A histidine looks out from a largely nonpolar stretch of helix at the binding site of our target, a sugar ABC transporter substrate-binding protein from Amycolatopsis. Facing it is a helical minibinder of 64 residues. Every structure and every shift in binding described here is computed, not measured.

The target sequence: MLQAQGPTFLPLTADAAARIGASTVLSRAAEADETANACWTSLLAGCSSAARWGLDTRLRRLSEATSVYVGTRWWFSEGSAHRRRVANAQTCIEEAVTEGDGQEFAKAFMGYDHAMACAVVAAGQGHDRHRRS

The starting binder: MDLLEWLDTIYEITEAIVEAIKKKDKGKLEKATAKFDEFNKENGARPASEQLQKLLEAAIKLVA

Predicted complex (target, then binder):
């Protein structure tokens, strides 16, 4: 299956994950992006029933990989604002799919991508290096 | 530029582009697109910027 011809929906997350060596996050982002492209193609074709290609599952797996990378405790405490923004963006993505709105789908994905990339970068900028002894 | 600041700035610019597309506001679209290009020139375009531009272009085509 080739996906190279469609747009990339998680470019910021992929860039951040690659930069800091978060290989599982990068892998999950690629999987979510593949599903997002299938969903996007269905939305553009007016085939809303096919637009739900397990996207919610792929985004959840990406969030879980991210929580492992940044630290599960951090994800549900200091990073909870990031986690909530990701969850809110996922809701917006799902609403765009339900409404068949490709522009809202792209907008919501840009927000998801931004929130996820920020979480990865924030965790990598040394908050883990400042642990209590 | 700090990477978190870079992320916030590029996102704000792309959000402005999408809002201009939704409102069919050609003037705001041209302004926001110019900001996108200028930001990438001043801060060095990352591979992510090129991918994001492709997504924005795809979103613009939905209006046309």
């Amino acid at each position: 299956m080739l996906q190279a011809q469609g747009p990339t929906f998680l470019p910021l997350t992929a860039d951040a994950a690659a930069r800091i060596g978060a290989s599982t996050v990068l892998s999950r982002a690629a999987e979510a992006d593949e599903t997002a492209n299938a969903c996007w193609t269905s939305l553009l074709a007016g085939c809303s029933s096919a637009a739900r290609w397990g996207l919610d599952t792929r985004l959840r797996r990406l969030s879980e990989a991210t929580s492992v990378y940044v630290g599960t405790r951090w994800w549900f405490s200091e990073g909870s604002a990031h986690r909530r923004r990701v969850a809110n963006a996922q809701t917006c993505i799902e609403e765009a799919v339900t409404e068949g709105d490709g522009q809202e789908f792209a907008k919501a994905f840009m927000g998801y991508d931004h929130a996820m990339a920020c979480a990865v970068v924030a965790a990598g900028q040394g908050h883990d290096r400042h642990r209590r002894s | 530029m700090d990477l978190l600041e870079w992320l916030d700035t590029i996102y704000e610019i792309t959000e402005a582009i999408v809002e201009a597309i939704k409102k069919k506001d050609k003037g705001k679209l041209e302004k926001a697109t110019a900001k996108f290009d200028e930001f990438n020139k001043e801060n060095g375009a990352r591979p992510a910027s090129e991918q994001l531009q492709k997504l924005l272009e795809a979103a613009i085509k939905l209006v046309a």

That histidine is H114. The binder's first helix runs past it, covering the target from E104 to A122, while its third helix lies against target P7 to D15 and reaches W40, L44 and Q103. Each mutant is made from, and compared with, the best design so far, which we call the reference.

Introducing D8R into the binder sharply lowers its predicted affinity for the target. In the reference, D8 on the first helix hydrogen-bonds to target H114. The mutant yields no reliable bound structure, so we can only infer that a long, positive arginine is a poor substitute for a short carboxylate as the histidine's partner.

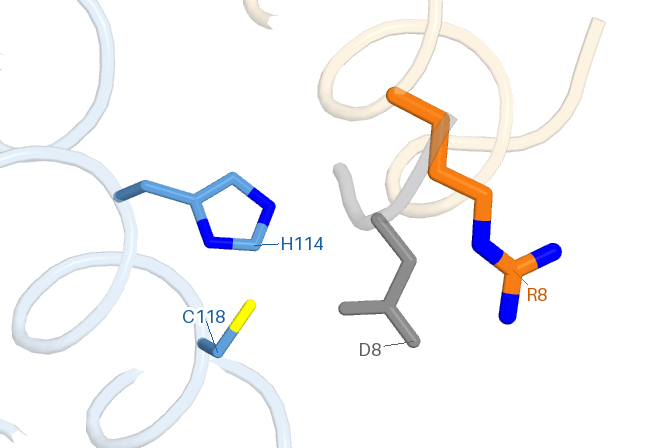
D8R beside target H114 and C118, with the old side chain in gray, the new one in orange and target residues in blue. Each close-up shows one of several predicted models, with close polar atoms joined by dashes; the text follows the consensus of the predictions, so the two can differ.

The modelled grip of the L3S mutant neither tightens nor loosens appreciably. Near the start of the first helix, serine touches target V121 as leucine does, which suggests that this contact needs little bulk. The starting design remains the reference.

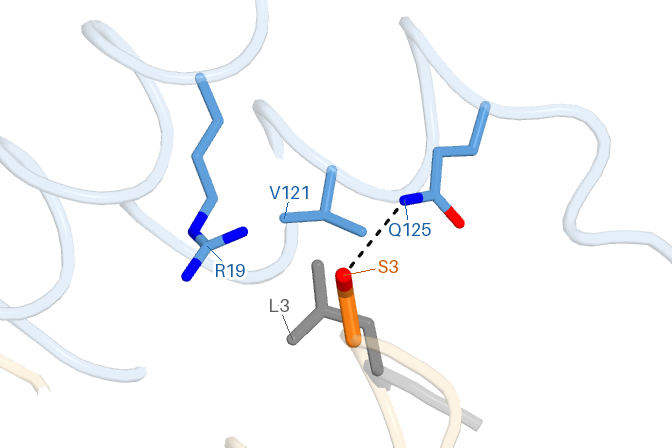
L3S with target R19, V121 and Q125.

For L7R, predicted binding worsens greatly. Binder L7, on the first helix, nestles among target L12, A117, C118 and V121, and with arginine there the binder cannot be placed with confidence. The likely cause is the cost of burying a charge among nonpolar side chains.

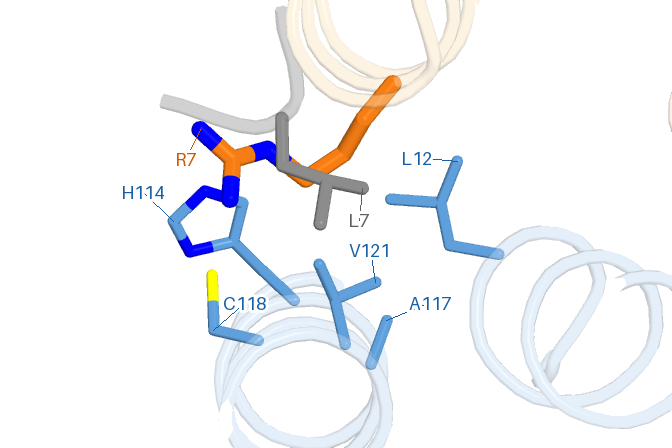
L7R among target L12, H114, A117, C118 and V121.

Introducing D8K, L55V and V63A together lowers computed affinity steeply. In the reference, binder D8 bonds to target H114, while on the third helix L55 rests against target P7, F9 and M110 and V63 only grazes Q103. No trustworthy complex emerges for the mutant. Lysine may fail as arginine does at position 8, and valine may be too short at 55, but the swaps cannot be separated and none is kept.

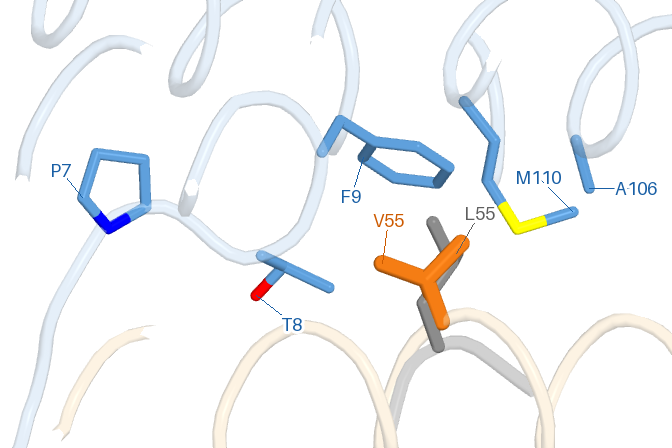
L55V with target P7, T8, F9, A106 and M110.

The predicted grip of the L3E mutant tightens. The glutamate keeps the contact with target V121 but sits near the like-charged target D15, while binder L52 trades target P11 for M110 and binder V18 leaves M110. These contacts do not readily explain the gain. The L3E mutant becomes the reference.

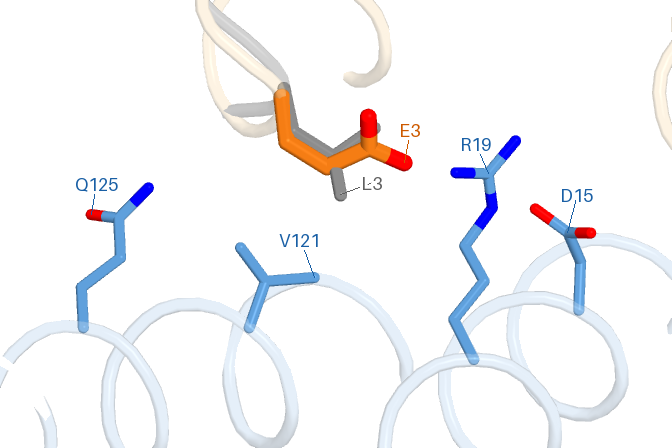
L3E with target D15, R19, V121 and Q125.

With A59L, modelled binding improves greatly. The alanine, on the third helix, offers only a backbone hydrogen bond to target Q103, whereas leucine reaches target A106. Elsewhere, binder Q51 picks up target G6, while binder Y11 and L62 let go of target M110 and Q103 respectively. The larger nonpolar side chain probably fills space that alanine leaves empty. This mutant, carrying E3 and L59, is now the reference.

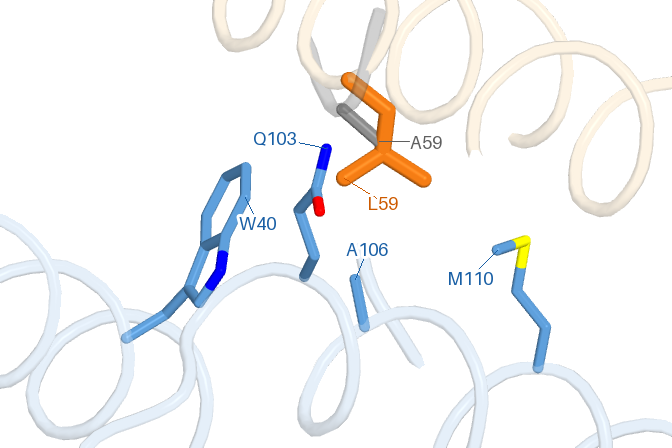
A59L with target W40, Q103, A106 and M110.

Making the swaps D8S, K22R and L59A at once greatly lowers predicted affinity. Serine at 8 loses the hydrogen bond to target H114, arginine at 22 on the first helix loses the salt bridge to target E104, and alanine at 59 gives up target A106. Undoing the helpful leucine is a likely part of the damage, though the two polar losses may add to it. The reference stands.

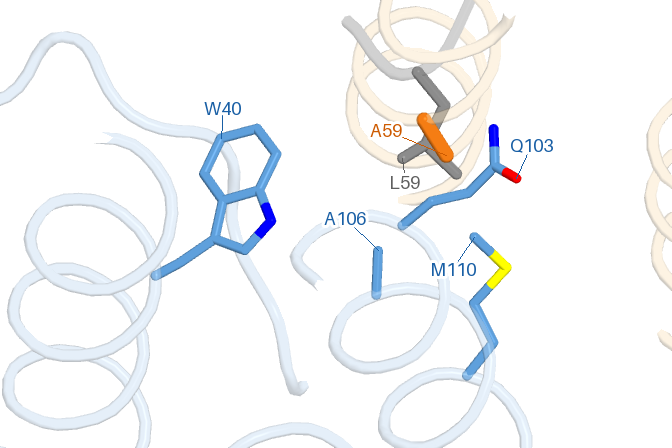
L59A with target W40, Q103, A106 and M110.

The computed grip of the E3S mutant is about the same as that of the reference. In the current model, binder E3 touches target V121 and forms a salt bridge with R19, but also lies near the negative D15. Serine merely brushes V121 and Q125. Losing an attraction and a repulsion together may roughly cancel, and E3 stays.

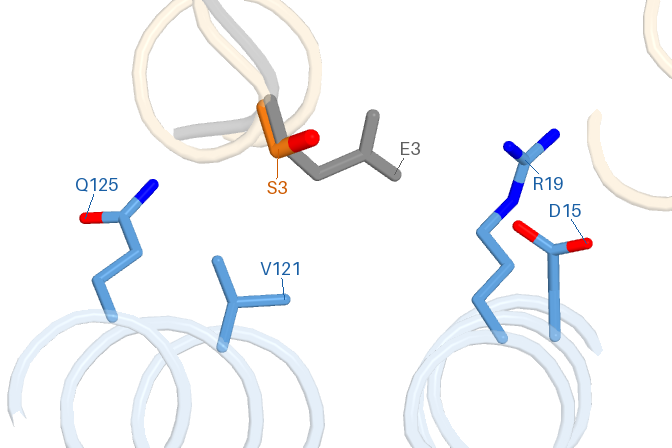
E3S with target D15, R19, V121 and Q125.

For Q51E, predicted binding holds. On the third helix, glutamate lies against target G6 and P11 just as glutamine does. The two side chains are nearly the same shape, and the added charge seems to matter little here. The reference keeps Q51.

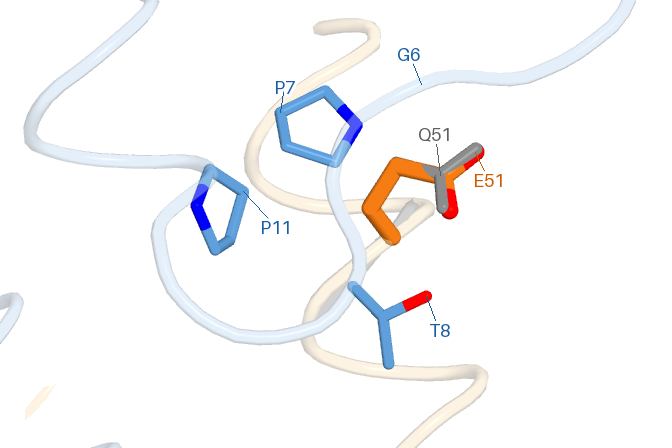
Q51E with target G6, P7, T8 and P11.

Introducing T14S, E15I and L56F together raises the binder's modelled affinity. None of the new side chains makes a firm contact. On the first helix, S14 skims target M110 as threonine does, and I15 lightly meets K107 and M110 where glutamate has no steady partner. On the third helix, F56 touches M110 less than leucine does.

The clearer gains are among their neighbours: binder I10 settles on target L12, and binder Y11 and V18 regain M110, although L52 leaves it. The swaps may help the first helix seat its nonpolar face, but no single one can take the credit. All three pass into the new reference.

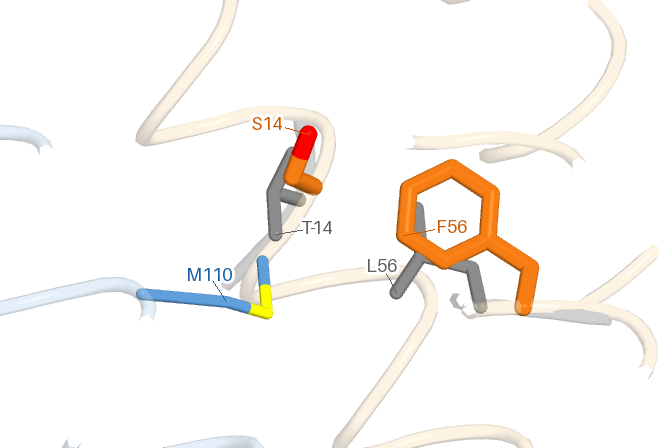
L56F and T14S beside target M110.

The predicted grip of the K22L mutant is essentially unchanged. Lysine's salt bridge with target E104 gives way to a leucine contact with Q103, which binder L59 in turn stops touching. Either the new contact compensates or the bridge is worth little, as is common for charge pairs exposed to water. K22 is retained.

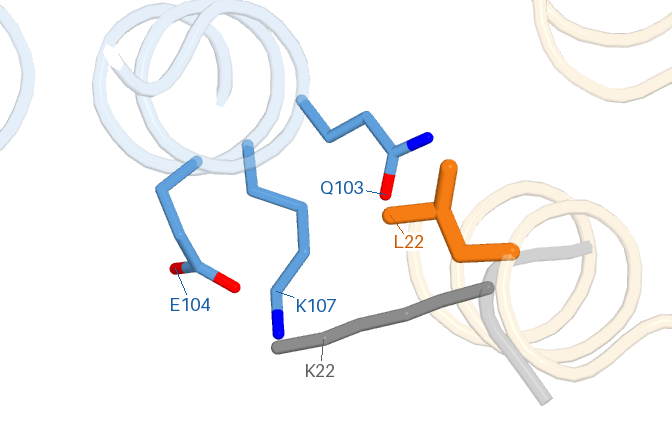
K22L with target Q103, E104 and K107.

With Q51A, computed binding stays level. Glutamine here spans target G6, P7 and P11, while alanine keeps only P11, and binder A58 slips off target W40. Taken with Q51E, this suggests that the glutamine's amide and reach contribute little. The swap is not carried forward.

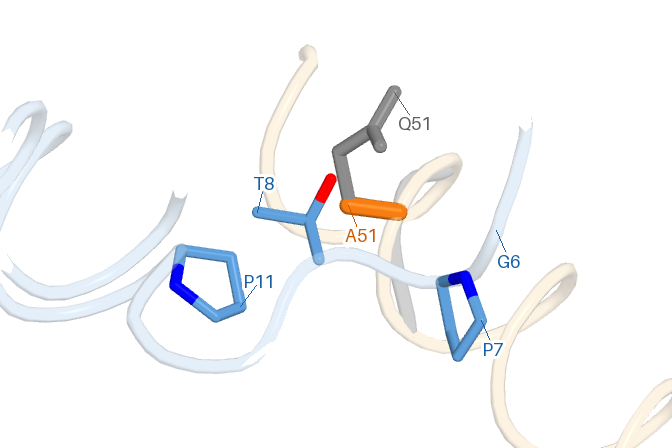
Q51A with target G6, P7, T8 and P11.

Introducing D2G leaves predicted affinity about where it is. Binder D2, in the loop ahead of the first helix, hydrogen-bonds to target Q125, and glycine makes no lasting contact. A bond so near the end of a chain is probably mobile and easily replaced by water. The reference is unchanged.

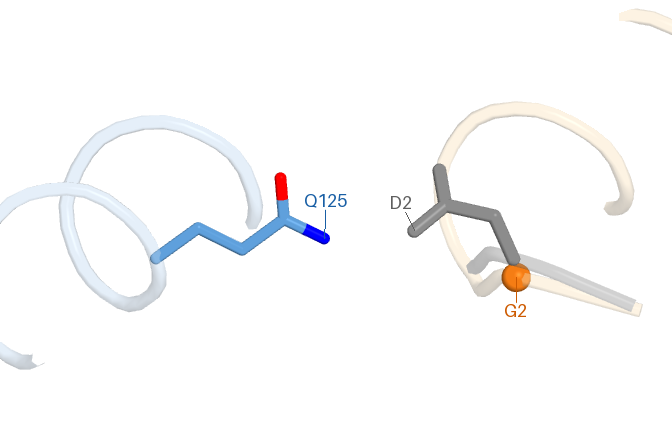
D2G beside target Q125.

The modelled grip of the R46N mutant is neither noticeably tighter nor looser. From the loop before the third helix, arginine forms a salt bridge with target D15 but also approaches the positive R19. Asparagine hardly reaches either, and binder A48 gains a contact with target L12. With opposite target charges side by side, a binder charge may pay about as much as it earns. R46 stays.

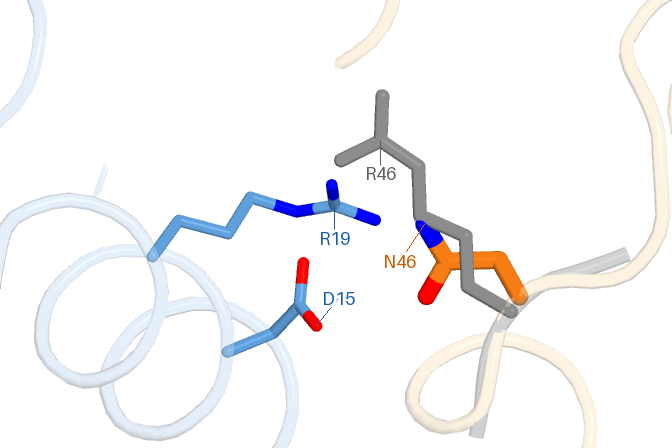
R46N with target D15 and R19.

For L7M, predicted binding holds steady. Methionine keeps leucine's contacts with target L12, A117 and V121, losing only C118. Set beside L7R, this suggests that the patch needs a nonpolar side chain but is forgiving about its shape. Leucine remains in the reference.

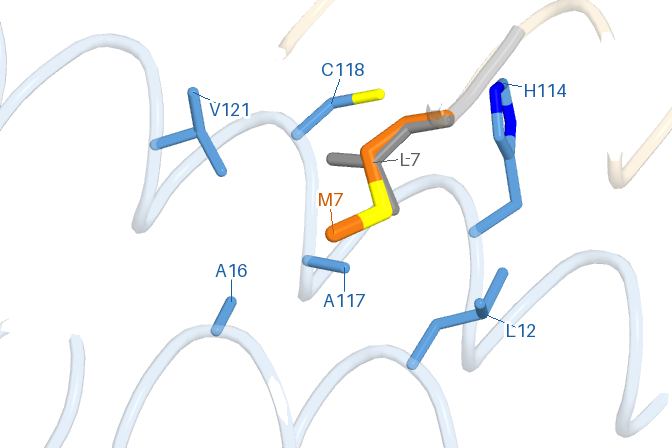
L7M among target L12, A16, H114, A117, C118 and V121.

Putting L4M into the binder roughly preserves its computed affinity. One turn earlier on the same helix, L4 lies across target C118, V121, A122 and Q125, and methionine covers all but Q125. A nonpolar side chain of similar size apparently does the same job, and the swap is not adopted.

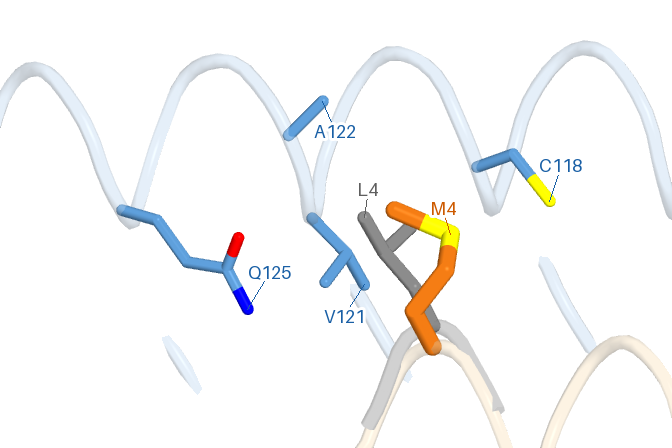
L4M with target C118, V121, A122 and Q125.

The predicted grip of the mutant carrying L4W, Y11Q and K22T loosens drastically. Tryptophan keeps leucine's partners and adds target H82, D128 and R129. In the middle of the first helix, Y11 lies over target M110, G111 and H114; glutamine still touches H114 and hydrogen-bonds to the backbone of M110, but no longer covers G111. Threonine at 22 gives up the salt bridge to E104.

Because K22L loses that bridge without evident cost, suspicion falls more on the other swaps. Glycine leaves an open spot on a helix that suits a flat ring, so losing the tyrosine is a plausible cause, though it is not tested alone. Notice that the tryptophan's wider reach does not rescue the mutant, which is set aside.

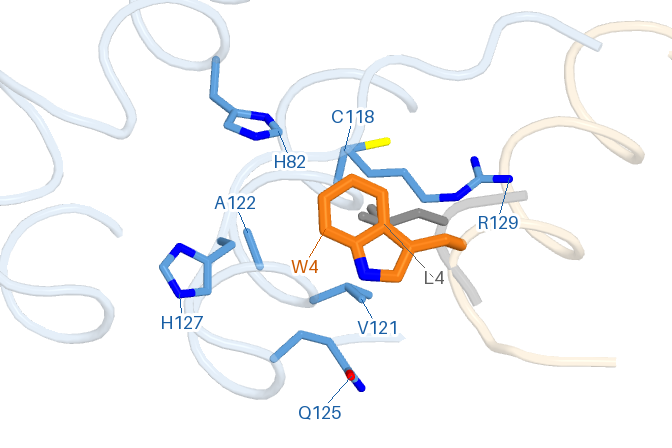
L4W with target H82, C118, V121, A122, Q125, H127 and R129.

With R46Q, Q51I and L59S together, modelled binding worsens greatly. Glutamine at 46 loses the salt bridge to target D15, and serine at 59 hydrogen-bonds to Q103 but leaves A106. Position 51 moves from target G6, P7 and P11 to F9, A106, F109 and M110, while binder A48 comes away from P11 and D15, which suggests that the binder has shifted. Positions 46 and 51 tolerate other swaps, so losing L59 is the natural suspect, although the isoleucine could also drive the shift. The reference stands.

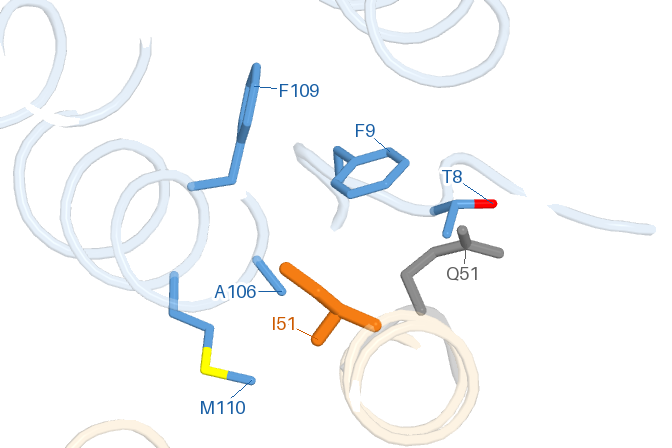
Q51I with target T8, F9, A106, F109 and M110, the old binder laid onto the new pose.

The best design overall is therefore the reference carrying L3E, T14S, E15I, L56F and A59L. It is predicted to bind far better than the starting design, and its interface is modelled with confidence.

The final binder: MDELEWLDTIYEISIAIVEAIKKKDKGKLEKATAKFDEFNKENGARPASEQLQKLFEALIKLVA

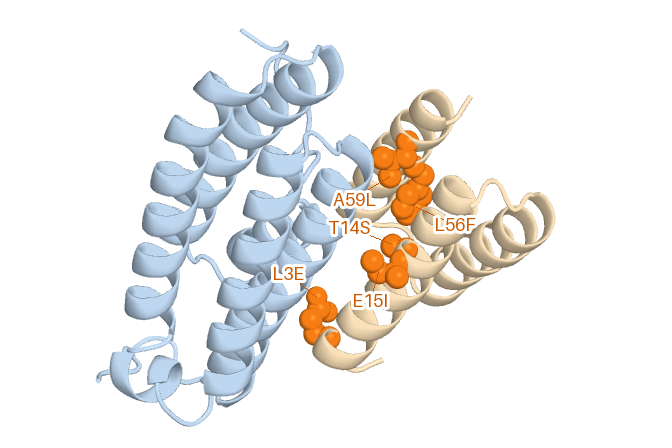
The whole final complex, with the target in pale blue, the binder in pale orange and the side chains that differ from the start as orange spheres.

For this target, the predictions favor a broad nonpolar face with a short hydrogen-bonding partner for H114. On the binder's first helix, that means leucine or methionine at 4 and 7 against the target patch around V121, aspartate at 8, and probably an aromatic ring at 11 over target M110, G111 and H114. On the third helix, leucine at 59 against target A106 gives the largest gain from a single swap, and L55 against target F9 and M110 appears worth keeping. S14, I15 and F56 are favored as a set. Glutamate is favored over leucine at 3, though serine does about as well as either in its own comparison.

The predictions are relaxed about the polar contacts at binder positions 2, 22, 46 and 51, each of which can be changed singly with little effect. They argue against arginine in the nonpolar patch at 7, a long positive side chain at 8 and a small residue at 59.